# Antibody Fv mutations at a site on a pyridoxamine 5'-phosphate oxidase domain protein

A loop proline, set between a histidine and the start of a helix, is the most distinctive residue of this site. The target is a pyridoxamine 5'-phosphate oxidase N-terminal domain-containing protein from Planctomycetota, and the binder is an antibody Fv. All structures and binding changes described here are predictions of a computational model, not experimental observations.

Target sequence: MHDSTTDVLRALLVERSVATLATLHEGRPAASMIPFAVHVSDGAPVLVTHVSSLAAHTRDMIASPEVCLLVTAAESPGQMPQSLARVSLPAVATFVPPDHPDHAPLKATYLAKFPDAADLFMLGDFSIVALTPTSARLVAGFARAHTLPPTALADALAQAHPRRPLP

Starting design: VH: EVTLKESGPALVKPTQTLTLTCTFSGFDLDASLINVGWIRQPPGKALEWLANIRGDGFKLYNPSLKNRLTISKDTSKNQVVLTMTNMDPVDTATYYCARGRLPVINVWGQGTMVTVSS VL: DIQMTQSPSSLSASVGDRVTITCLASEDIYYNLAWYQQKPGKAPKLLIYAASVLQSGVPSRFSGSGSGTDYTLTISSLQPEDFATYYCQQYYSKRYTFGGGTKVEIK

The two are predicted to dock like this:
């Protein structure tokens, strides 16, 4: 993966707070918005969101777990629309209840990005959903498209962090 | 390359305590979400999960065996240790050390056969 | 505890056959399901997690599907190296539970 490609991907994953979520609603496409954070363990990336049982996309994911996320860069006035950086992430949803072994670490990752969301975890109608990407389609700018494996998300995030020495 | 190797006695007498050691290499267990755990398989029978320890020290045990199991880690030696008390012939099995982001186990050791008999 | 009932317990098939193995959970597990392959004398190997996501290096003839309590592993065209025992595992609740296994044998 090109280094500038990695920088764009990292910026999208770290700096953007929201994604467009595509779900299947009764067999038809539906789109909504979700906040997201990226969690990496052992080179495996997962996107974390926190959803209300009242939202249609929550019921959609229960019925059909195959989804797609779109994360876009911020628009600037006068910017050519096709130059806007973005990544499309086909993914599979799993629901993560409080007694799930990954609940605490996923919650910690989400609250690190969204500390003001802590009170929502007191509500009984909200759930953590883990979105496991199966591929990534990155457009880093005009005519700069790349199809990447999910490990590229983990690699992009690892490149931004200082290496810790082994104990 | 990530590796896991189980070590311990091949034969244990009934009522004795089994101690199994998993020696690992190729990763840092102190990463907060890496888990190492133990799964056993009696001859010809299904897999049974026993216990996990996560890099941050969080432990989880099979509830039906919780009173008999202790899991610990010594990251200075790259080891995870399982202790199982009051062994019985029904505990005869191959014992596997496994790593991954639990519950997804993506690396298994080769396993060690433990026979419990007088 | 969530019990996992796996069926059939064994099956016989020929190379090239489509093979389907099912796993029934005693309650909804919301796609928190993995499939493992185990050959005699060897440790299990992860095939699929999140019900349908192929582990890296697993051939595309393997696929997973299902929802709610009912999940399926499919091998679209059985190969000689696929004769093995297959296990499902739920990871929705605190206690991880394996299915009883399905032995796939040469017909």
């Amino acid at each position: 993966m090109h280094d500038s490609t990695t920088d764009v991907l990292r910026a999208l994953l770290v700096e953007r707070s929201v994604a467009t979520l595509a779900t299947l609603h009764e067999g038809r496409p539906a789109a909504s918005m979700i906040p997201f954070a990226v969690h990496v363990s052992d080179g495996a990336p997962v996107l974390v969101t926190h959803v209300s049982s009242l939202a249609a996309h929550t019921r959609d994911m229960i019925a059909s777990p195959e989804v797609c996320l779109l994360v876009t860069a911020a628009e600037s006035p006068g910017q050519m629309p096709q130059s806007l950086a973005r990544v499309s992430l086909p993914a599979v949803a799993t629901f993560v209840p409080p007694d799930h072994p990954d609940h605490a670490p996923l919650k910690a990752t989400y609250l690190a990005k969204f500390p003001d969301a802590a009170d929502l975890f007191m509500l009984g109608d909200f759930s953590i959903v883990a979105l496991t990407p199966t591929s990534a389609r990155l457009v880093a700018g005009f005519a700069r498209a790349h199809t990447l494996p999910p490990t590229a998300l983990a690699d992009a995030l690892a490149q931004a962090h200082p290496r810790r020495p082994l104990p | 390359e990530v590796t896991l190797k189980e070590s311990g006695p091949a034969l244990v007498k009934p009522t004795q305590t089994l101690t199994l050691t998993c020696t690992f290499s190729g990763f840092d267990l102190d990463a907060s979400l890496i888990n190492v755990g133990w799964i056993r398989q009696p001859p010809g029978k299904a897999l049974e999960w026993l216990a996990n320890i996560r890099g941050d020290g969080f432990k989880l045990y099979n509830p039906s065996l919780k009173n008999r199991l202790t899991i610990s880690k010594d990251t200075s030696k790259n080891q995870v240790v399982l202790t199982m008390t009051n062994m019985d012939p029904v505990d005869t099995a191959t014992y596997y050390c496994a790593r991954g982001r639990l519950p997804v186990i993506n690396v298994w050791g080769q396993g060690t056969m433990v026979t419990v008999s007088s | 505890d969530i019990q996992m009932t796996q069926s059939p317990s064994s099956l016989s098939a020929s190379v090239g056959d489509r093979v389907t193995i099912t796993c029934l959970a005693s309650e909804d597990i919301y796609y928190n399901l993995a499939w493992y392959q185990q050959k005699p004398g060897k440790a299990p190997k992860l095939l699929i997690y999140a019900a349908s996501v192929l582990q890296s290096g697993v051939p595309s003839r393997f696929s997973g599907s299902g929802s709610g309590t009912d999940y399926t592993l499919t091998i679209s065209s059985l190969q000689p190296e696929d004769f093995a025992t297959y296990y499902c595992q739920q990871y929705y609740s605190k206690r991880y539970t394996f299915g009883g296994g399905t032995k796939v044998e040469i017909k």

Binder residues are labelled heavy or light, and numbering runs sequentially along each chain rather than following an antibody scheme. Each round mutates the running best, initially the starting design, and is compared with it.

## Round 1: heavy p.Arg54Ala

Heavy p.Arg54Ala, in CDR-H2, is predicted to be severely damaging. The arginine hydrogen-bonds to the backbone of target Pro101, and without it the model cannot place the Fv reliably. Alanine has neither the reach nor the side-chain donors of arginine, so it probably leaves this target loop unsupported.

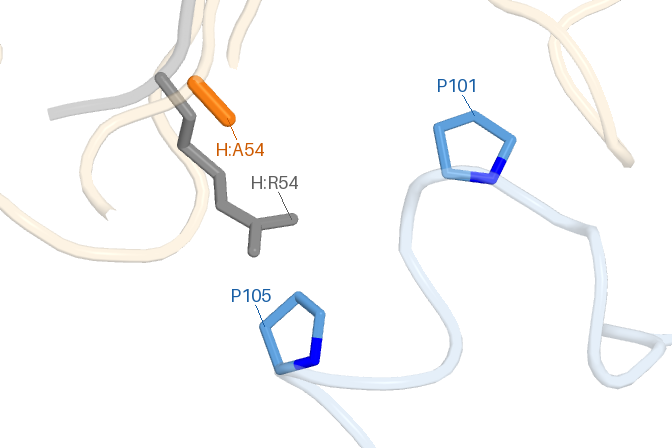
Heavy p.Arg54Ala is laid onto the earlier pose, with the old side chain in gray, the new one in orange, and target Pro101 and Pro105 in blue. Only one of the repeated predictions is pictured each time, with dashes for its possible hydrogen bonds; the text counts only contacts that most of the models share.

## Round 2: light p.Asn32Leu and p.Tyr92Met

With light p.Asn32Leu in CDR-L1 and p.Tyr92Met in CDR-L3, predicted affinity is far lower. The asparagine hydrogen-bonds to target His100 and the Phe95 backbone, while the tyrosine rests on target Pro97. No dependable complex emerges for the variant. Leucine cannot make those bonds and methionine offers the proline no ring, so either loss could be responsible.

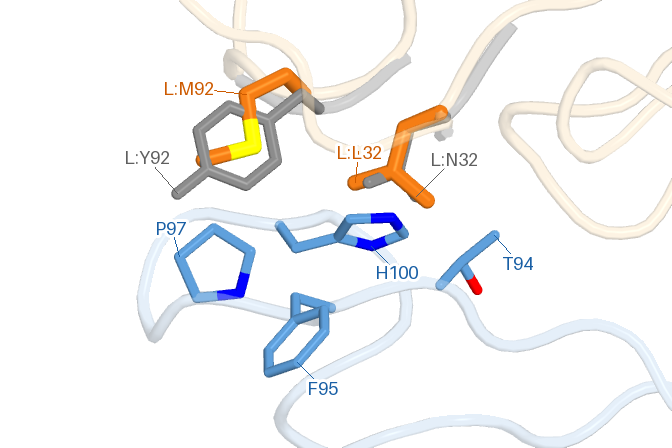
Light p.Asn32Leu and p.Tyr92Met are overlaid on the earlier pose beside target Phe95, Pro97 and His100.

## Round 3: light p.Val53Phe and p.Ser93Tyr

Light p.Val53Phe in CDR-L2 and p.Ser93Tyr in CDR-L3 make the Fv much less likely to bind, by the model. The valine lies against target Val92, Thr132 and Thr134, and the serine grazes target Asp99 and Pro101. Both give way to bulky rings, which suggests crowding, but the variant's position is too uncertain to locate a clash.

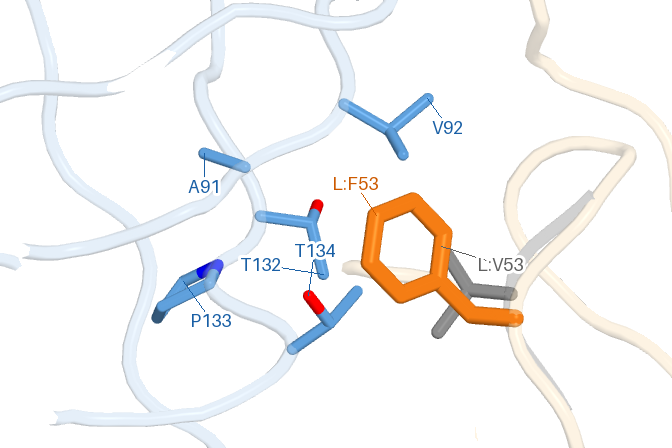
Light p.Val53Phe is superimposed on the earlier pose near target Val92, Thr132 and Thr134.

## Round 4: light p.Ala50Leu

Predicted affinity falls sharply with light p.Ala50Leu in CDR-L2. The alanine only brushes target strand residues Val92 and Thr94, and the leucine variant has no well-defined binding mode. A faint contact need not mean spare room: the gap probably admits a methyl group and little more.

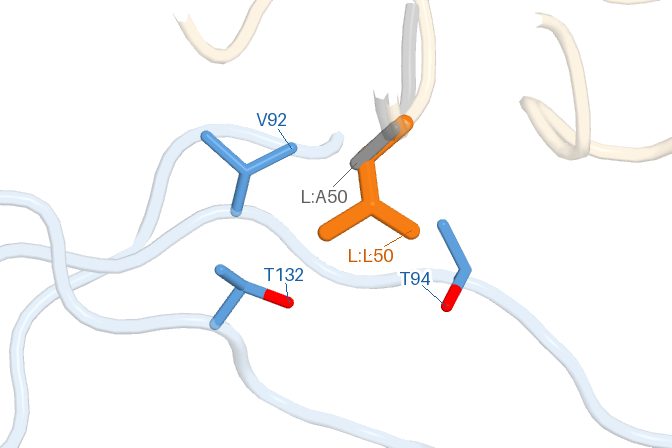
Light p.Ala50Leu is laid onto the earlier pose with target Val92, Thr94 and Thr132.

## Round 5: light p.Tyr92Phe and p.Lys94His

The CDR-L3 pair light p.Tyr92Phe and p.Lys94His is predicted to be highly damaging. Beforehand, the tyrosine contacts target Pro97, and the lysine lies along target Asp99 with a hydrogen bond between their backbones. Afterward, the model finds no convincing arrangement. Since phenylalanine keeps the ring, the cost may come from the missing hydroxyl or from losing a flexible cation beside an acid.

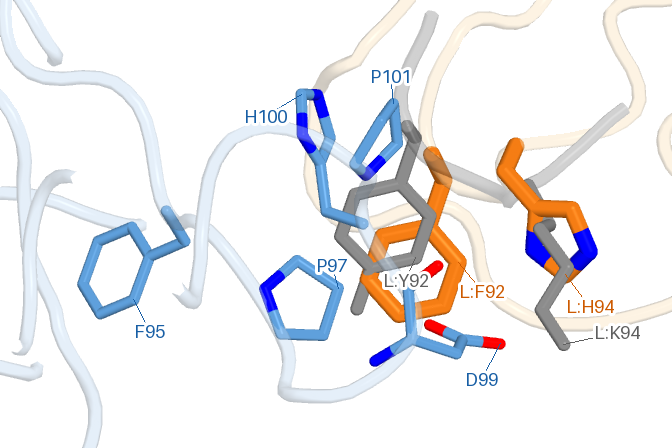
Light p.Tyr92Phe and p.Lys94His appear with target Phe95, Pro97 and Asp99.

## Round 6: light p.Lys94Asn

Light p.Lys94Asn is predicted to be tolerated, with essentially no change. Asparagine keeps the packing and backbone pairing with target Asp99 and adds a hydrogen bond to that residue's backbone. The positive charge therefore seems dispensable, and its loss alone is unlikely to explain round 5. The running best retains lysine.

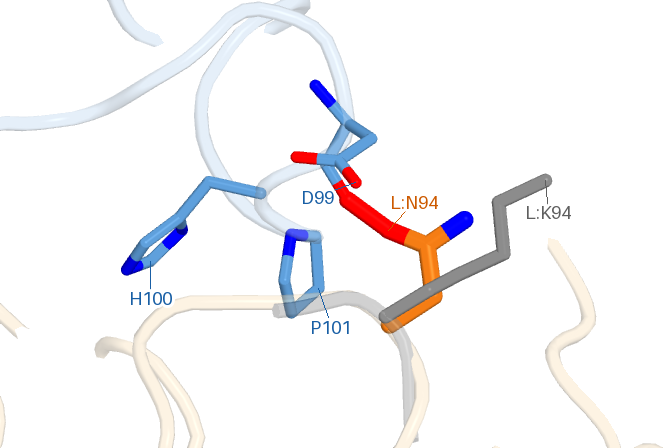
Light p.Lys94Asn is shown beside target Asp99, His100 and Pro101.

## Round 7: light p.Ser93Gly

Light p.Ser93Gly leaves predicted affinity about the same and is not carried forward. Like serine, glycine only skims the target loop around Pro101. The hydrogen bonds from light Asn32 to target His100 and from light Lys94 to target Asp99 disappear, while heavy Phe58 and Leu60 settle against target Pro101. These losses and gains may cancel.

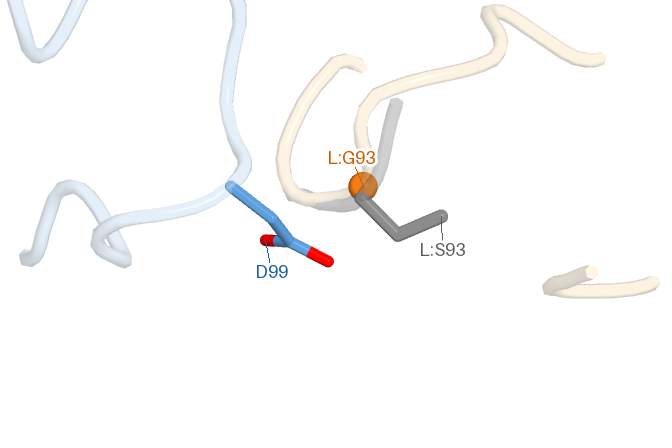
Light p.Ser93Gly is drawn with target Asp99.

## Round 8: heavy p.Asp30Ile and light p.Ala50Phe

By the model, an Fv carrying heavy p.Asp30Ile and light p.Ala50Phe is far less likely to bind. The CDR-H1 aspartate has no consistent target contact, and the alanine sits just at target Val92 and Thr94. The variant cannot be placed with confidence. Round 4 makes bulk at light position 50 the likelier cause, although the heavy mutation may contribute.

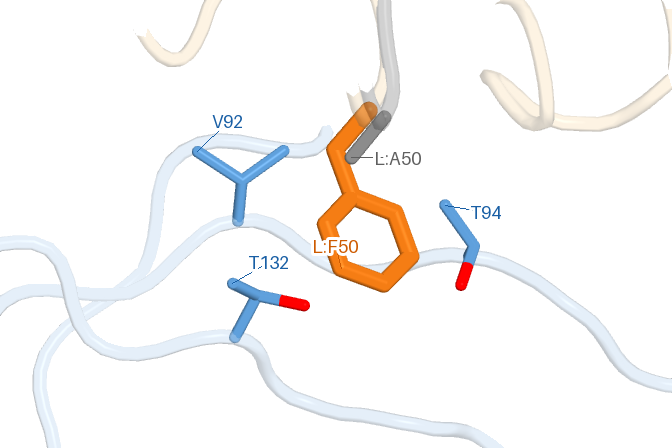
Light p.Ala50Phe is overlaid on the earlier pose near target Val92, Thr94 and Thr132.

## Round 9: heavy p.Arg54Trp

Heavy p.Arg54Trp is predicted to be advantageous and becomes the running best. The hydrogen bond to the target Pro101 backbone gives way to packing against the proline itself, whose ring suits a broad aromatic face. Together with the alanine result, this suggests that the position needs a side chain large enough to engage the loop, charged or not.

The Fv also shifts. The heavy Asp28 backbone now hydrogen-bonds to target Asp42, and heavy Ser32 bonds to target His39 and Ser41. The salt bridge from heavy Arg99 to target Asp42 is lost, as are hydrogen bonds from light Tyr31 and Asn32 to target Ile62 and His100, respectively. Some of the benefit may come from this rearrangement.

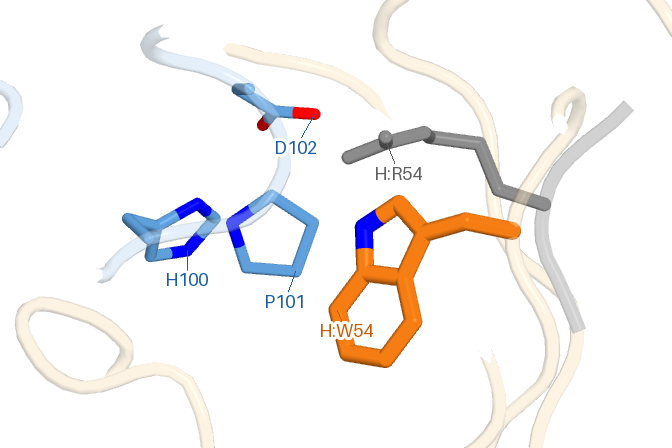
Heavy p.Arg54Trp is shown with target His100, Pro101 and Asp102, the old binder laid onto the new pose.

## Round 10: heavy p.Leu60Tyr and light p.Ser52Gln

Predicted affinity is higher with heavy p.Leu60Tyr in CDR-H2 and light p.Ser52Gln in CDR-L2, and both enter the running best. The leucine makes no steady contact, whereas tyrosine reaches target Pro101. Heavy Phe58 leaves that proline, and heavy Trp54 gains contact with target His100.

In the light chain, serine hardly reaches target Glu66, but the longer glutamine hydrogen-bonds to it and leans on target Pro65. Each mutation plausibly closes a gap, and their contributions cannot be separated.

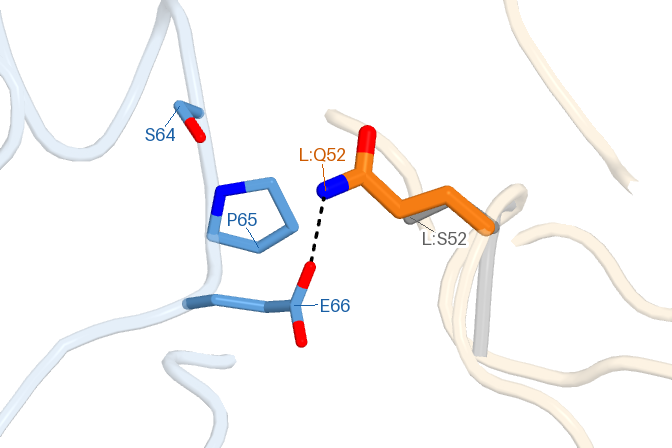
Light p.Ser52Gln appears beside target Ser64, Pro65 and Glu66.

## Round 11: light p.Asn32Lys

Light p.Asn32Lys makes binding much less likely, by the model. In the running best the asparagine has only marginal contact with target Thr94 and Phe95, yet the lysine variant yields no reliable complex. Those contacts do not explain so large an effect, though a long, charged side chain may be hard to accommodate against the strand.

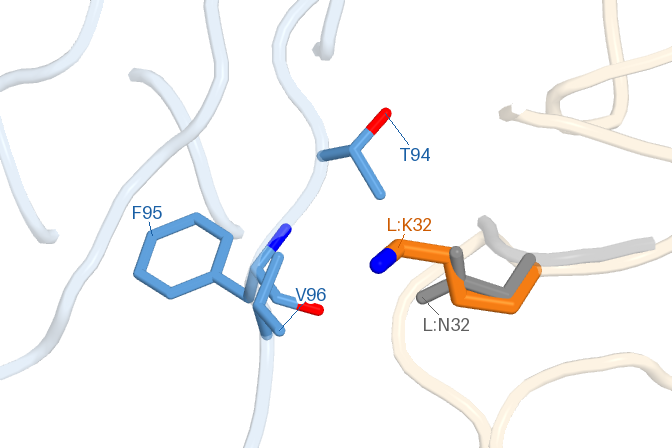
Light p.Asn32Lys is superimposed on the earlier pose with target Thr94, Phe95 and Val96.

## Round 12: heavy p.Asp56Ile

Heavy p.Asp56Ile, in CDR-H2, is predicted to be tolerated but brings no clear gain, so it is not kept. The aspartate grazes target Pro101, while isoleucine contacts target Pro105 and heavy Phe58 returns to target Pro101. Extra nonpolar contact here apparently adds little.

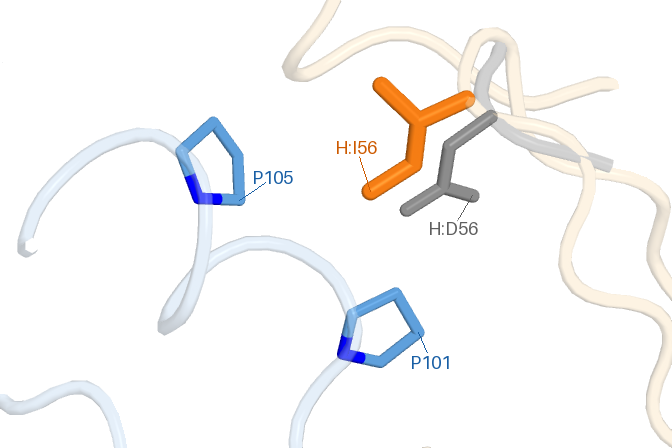
Heavy p.Asp56Ile is drawn with target Pro101 and Pro105.

## Round 13: heavy p.Leu102Thr and light p.Gln52Met

Combining heavy p.Leu102Thr in CDR-H3 with light p.Gln52Met gives much lower predicted affinity. The leucine covers target Val46 and Thr94, whereas threonine instead contacts and hydrogen-bonds to target Asp102. Methionine lies across target Pro65, Glu66 and Val92 without glutamine's hydrogen bond.

Among other changes, heavy Arg99 regains its salt bridge to target Asp42, while heavy Asp28 loses its bond there. Uncovering the strand surface may cost more than the new polar contacts return, but neither mutation is tested alone.

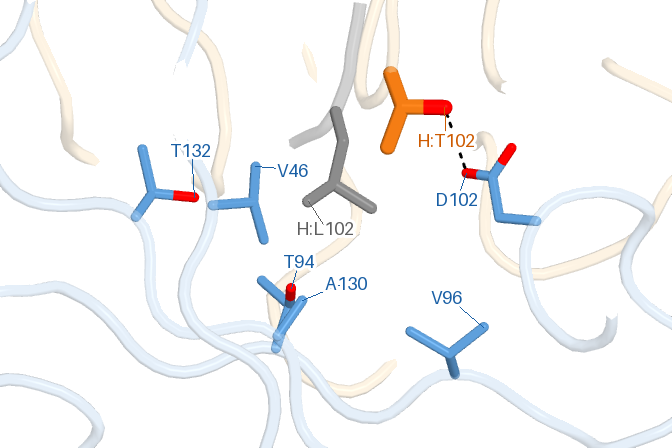
Heavy p.Leu102Thr is shown among target Val46, Thr94, Asp102 and Ala130.

## Round 14: heavy p.Phe27Arg and p.Leu33Ser

Heavy p.Phe27Arg and p.Leu33Ser, both in CDR-H1, are predicted to be severely damaging together. The phenylalanine only brushes target Asp42, but the leucine nestles among target His39, Val46, Asp102 and Leu106. The variant's placement is unresolved. Serine is probably too small and polar for that patch, and replacing the phenylalanine could also disturb the CDR's shape.

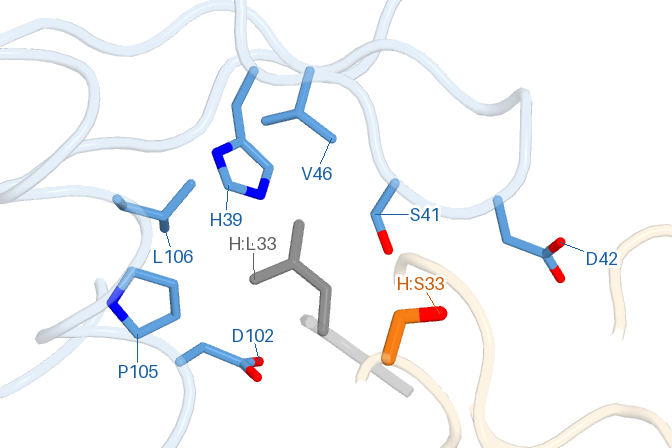
Heavy p.Leu33Ser is laid onto the earlier pose among target His39, Val46, Asp102 and Leu106.

## Round 15: heavy p.Leu33Val and p.Ile34Thr

With heavy p.Leu33Val and p.Ile34Thr in CDR-H1, predicted affinity is far lower. Valine keeps target His39, Asp102 and Leu106 and adds Pro105, but no longer reaches target Val46. Threonine gives up the isoleucine's contact with target Asp42. Shorter side chains thus appear to loosen the fit, though the share of each is unknown.

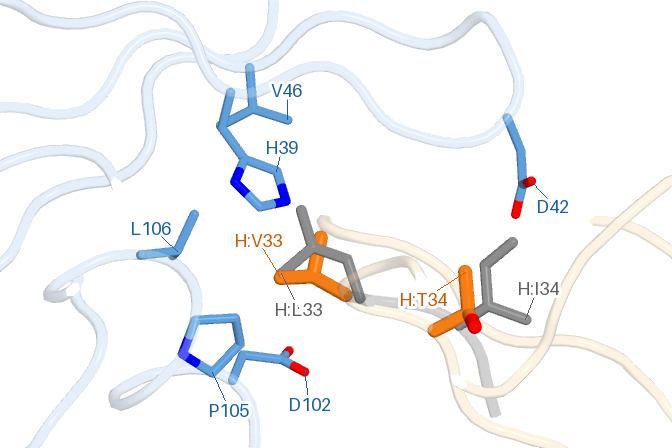
Heavy p.Leu33Val and p.Ile34Thr appear with target His39, Asp42, Val46 and Leu106.

## Round 16: heavy p.Leu33Arg and p.Arg101Leu

The model rates an Fv with heavy p.Leu33Arg and p.Arg101Leu as far less likely to bind. The original leucine occupies the patch around target Val46 and Leu106, and the CDR-H3 arginine rests against target Ala44. No trustworthy pose results. Burying a charge in the leucine's place is a plausible penalty, but the CDR-H3 mutation may matter too.

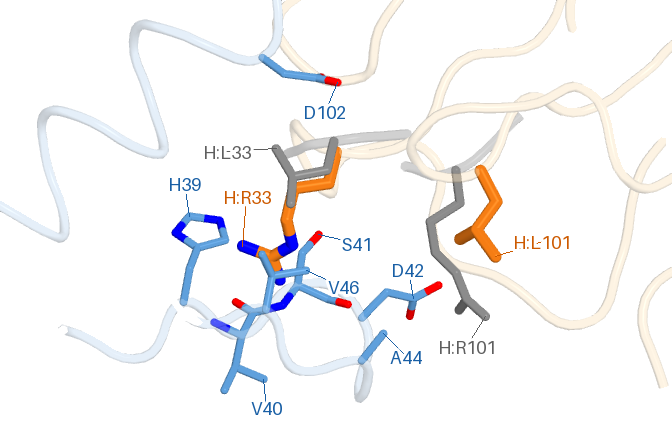
Heavy p.Leu33Arg and p.Arg101Leu are overlaid on the earlier pose near target His39, Asp42, Ala44 and Val46.

## Round 17: light p.Tyr31Ala and p.Arg95Leu

Light p.Tyr31Ala in CDR-L1 and p.Arg95Leu in CDR-L3 are predicted to be advantageous as a pair, and both are kept. The tyrosine spans target Ala63, Ser64 and Pro65 and hydrogen-bonds to the Ala63 backbone, whereas alanine merely grazes target Ile62. Neither residue at light position 95 contacts the target steadily.

Light Tyr49 now meets target Val92 and light Ala50 meets target Pro65, while light Gln52 loses its bond to target Glu66. Removing the ring may let CDR-L2 sit closer, although an indirect effect of the leucine cannot be excluded.

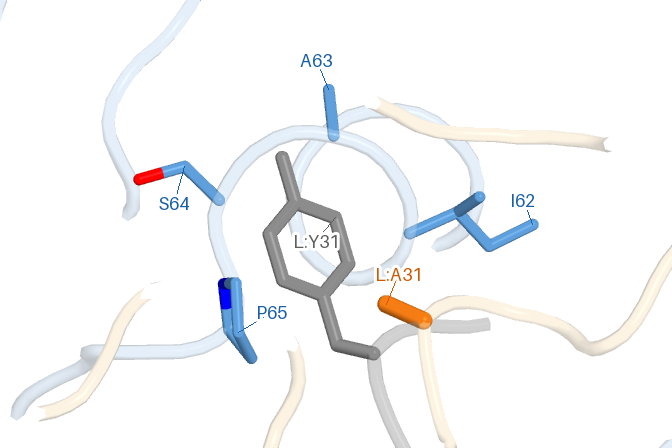
Light p.Tyr31Ala is drawn beside target Ile62, Ala63, Ser64 and Pro65.

## The final design

The best design overall comes from round 17 and carries heavy p.Arg54Trp and p.Leu60Tyr with light p.Tyr31Ala, p.Ser52Gln and p.Arg95Leu. Its predicted affinity is far higher than that of the starting design, and its interface is modelled with confidence.

Final design: VH: EVTLKESGPALVKPTQTLTLTCTFSGFDLDASLINVGWIRQPPGKALEWLANIWGDGFKYYNPSLKNRLTISKDTSKNQVVLTMTNMDPVDTATYYCARGRLPVINVWGQGTMVTVSS VL: DIQMTQSPSSLSASVGDRVTITCLASEDIYANLAWYQQKPGKAPKLLIYAAQVLQSGVPSRFSGSGSGTDYTLTISSLQPEDFATYYCQQYYSKLYTFGGGTKVEIK

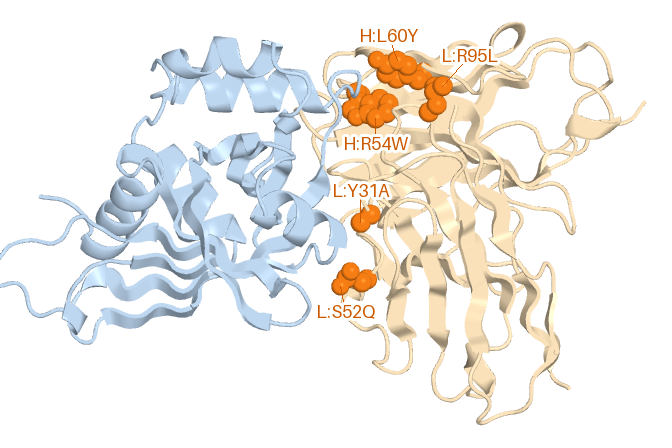
The whole final complex shows the target in pale blue and the binder in pale orange, with side chains that differ from the start as orange spheres.

## What this target wants from a binder

The predictions favor aromatic side chains around target Pro101, supplied by heavy Trp54, Phe58 and Tyr60. The tryptophan, which in the final design also contacts target His100 and hydrogen-bonds to target Asp102, is the only gain traced to a single mutation. They also favor leucine-sized nonpolar residues at heavy positions 33 and 102, over target Val46 and the nearby Leu106 and Ala130, although that evidence comes from paired mutations. Heavy Ser32 and the heavy Asp28 backbone border this patch with hydrogen bonds to target His39, Ser41 and Asp42.

On the light chain, the favored designs keep compact residues against the target's strands: Asn32 at the target Phe95 backbone, and Ala50 and Val53 near target Pro65 and Val92. Light Tyr92 stays on target Pro97, and alanine at light 31 and glutamine at light 52 each belong to a favorable pair. Heavy 56 and light 93 and 94 allow some variation.

The predictions argue against truncating heavy 54, enlarging light 50 or placing lysine at light 32 and, less directly, against shorter, polar or charged residues over target Val46.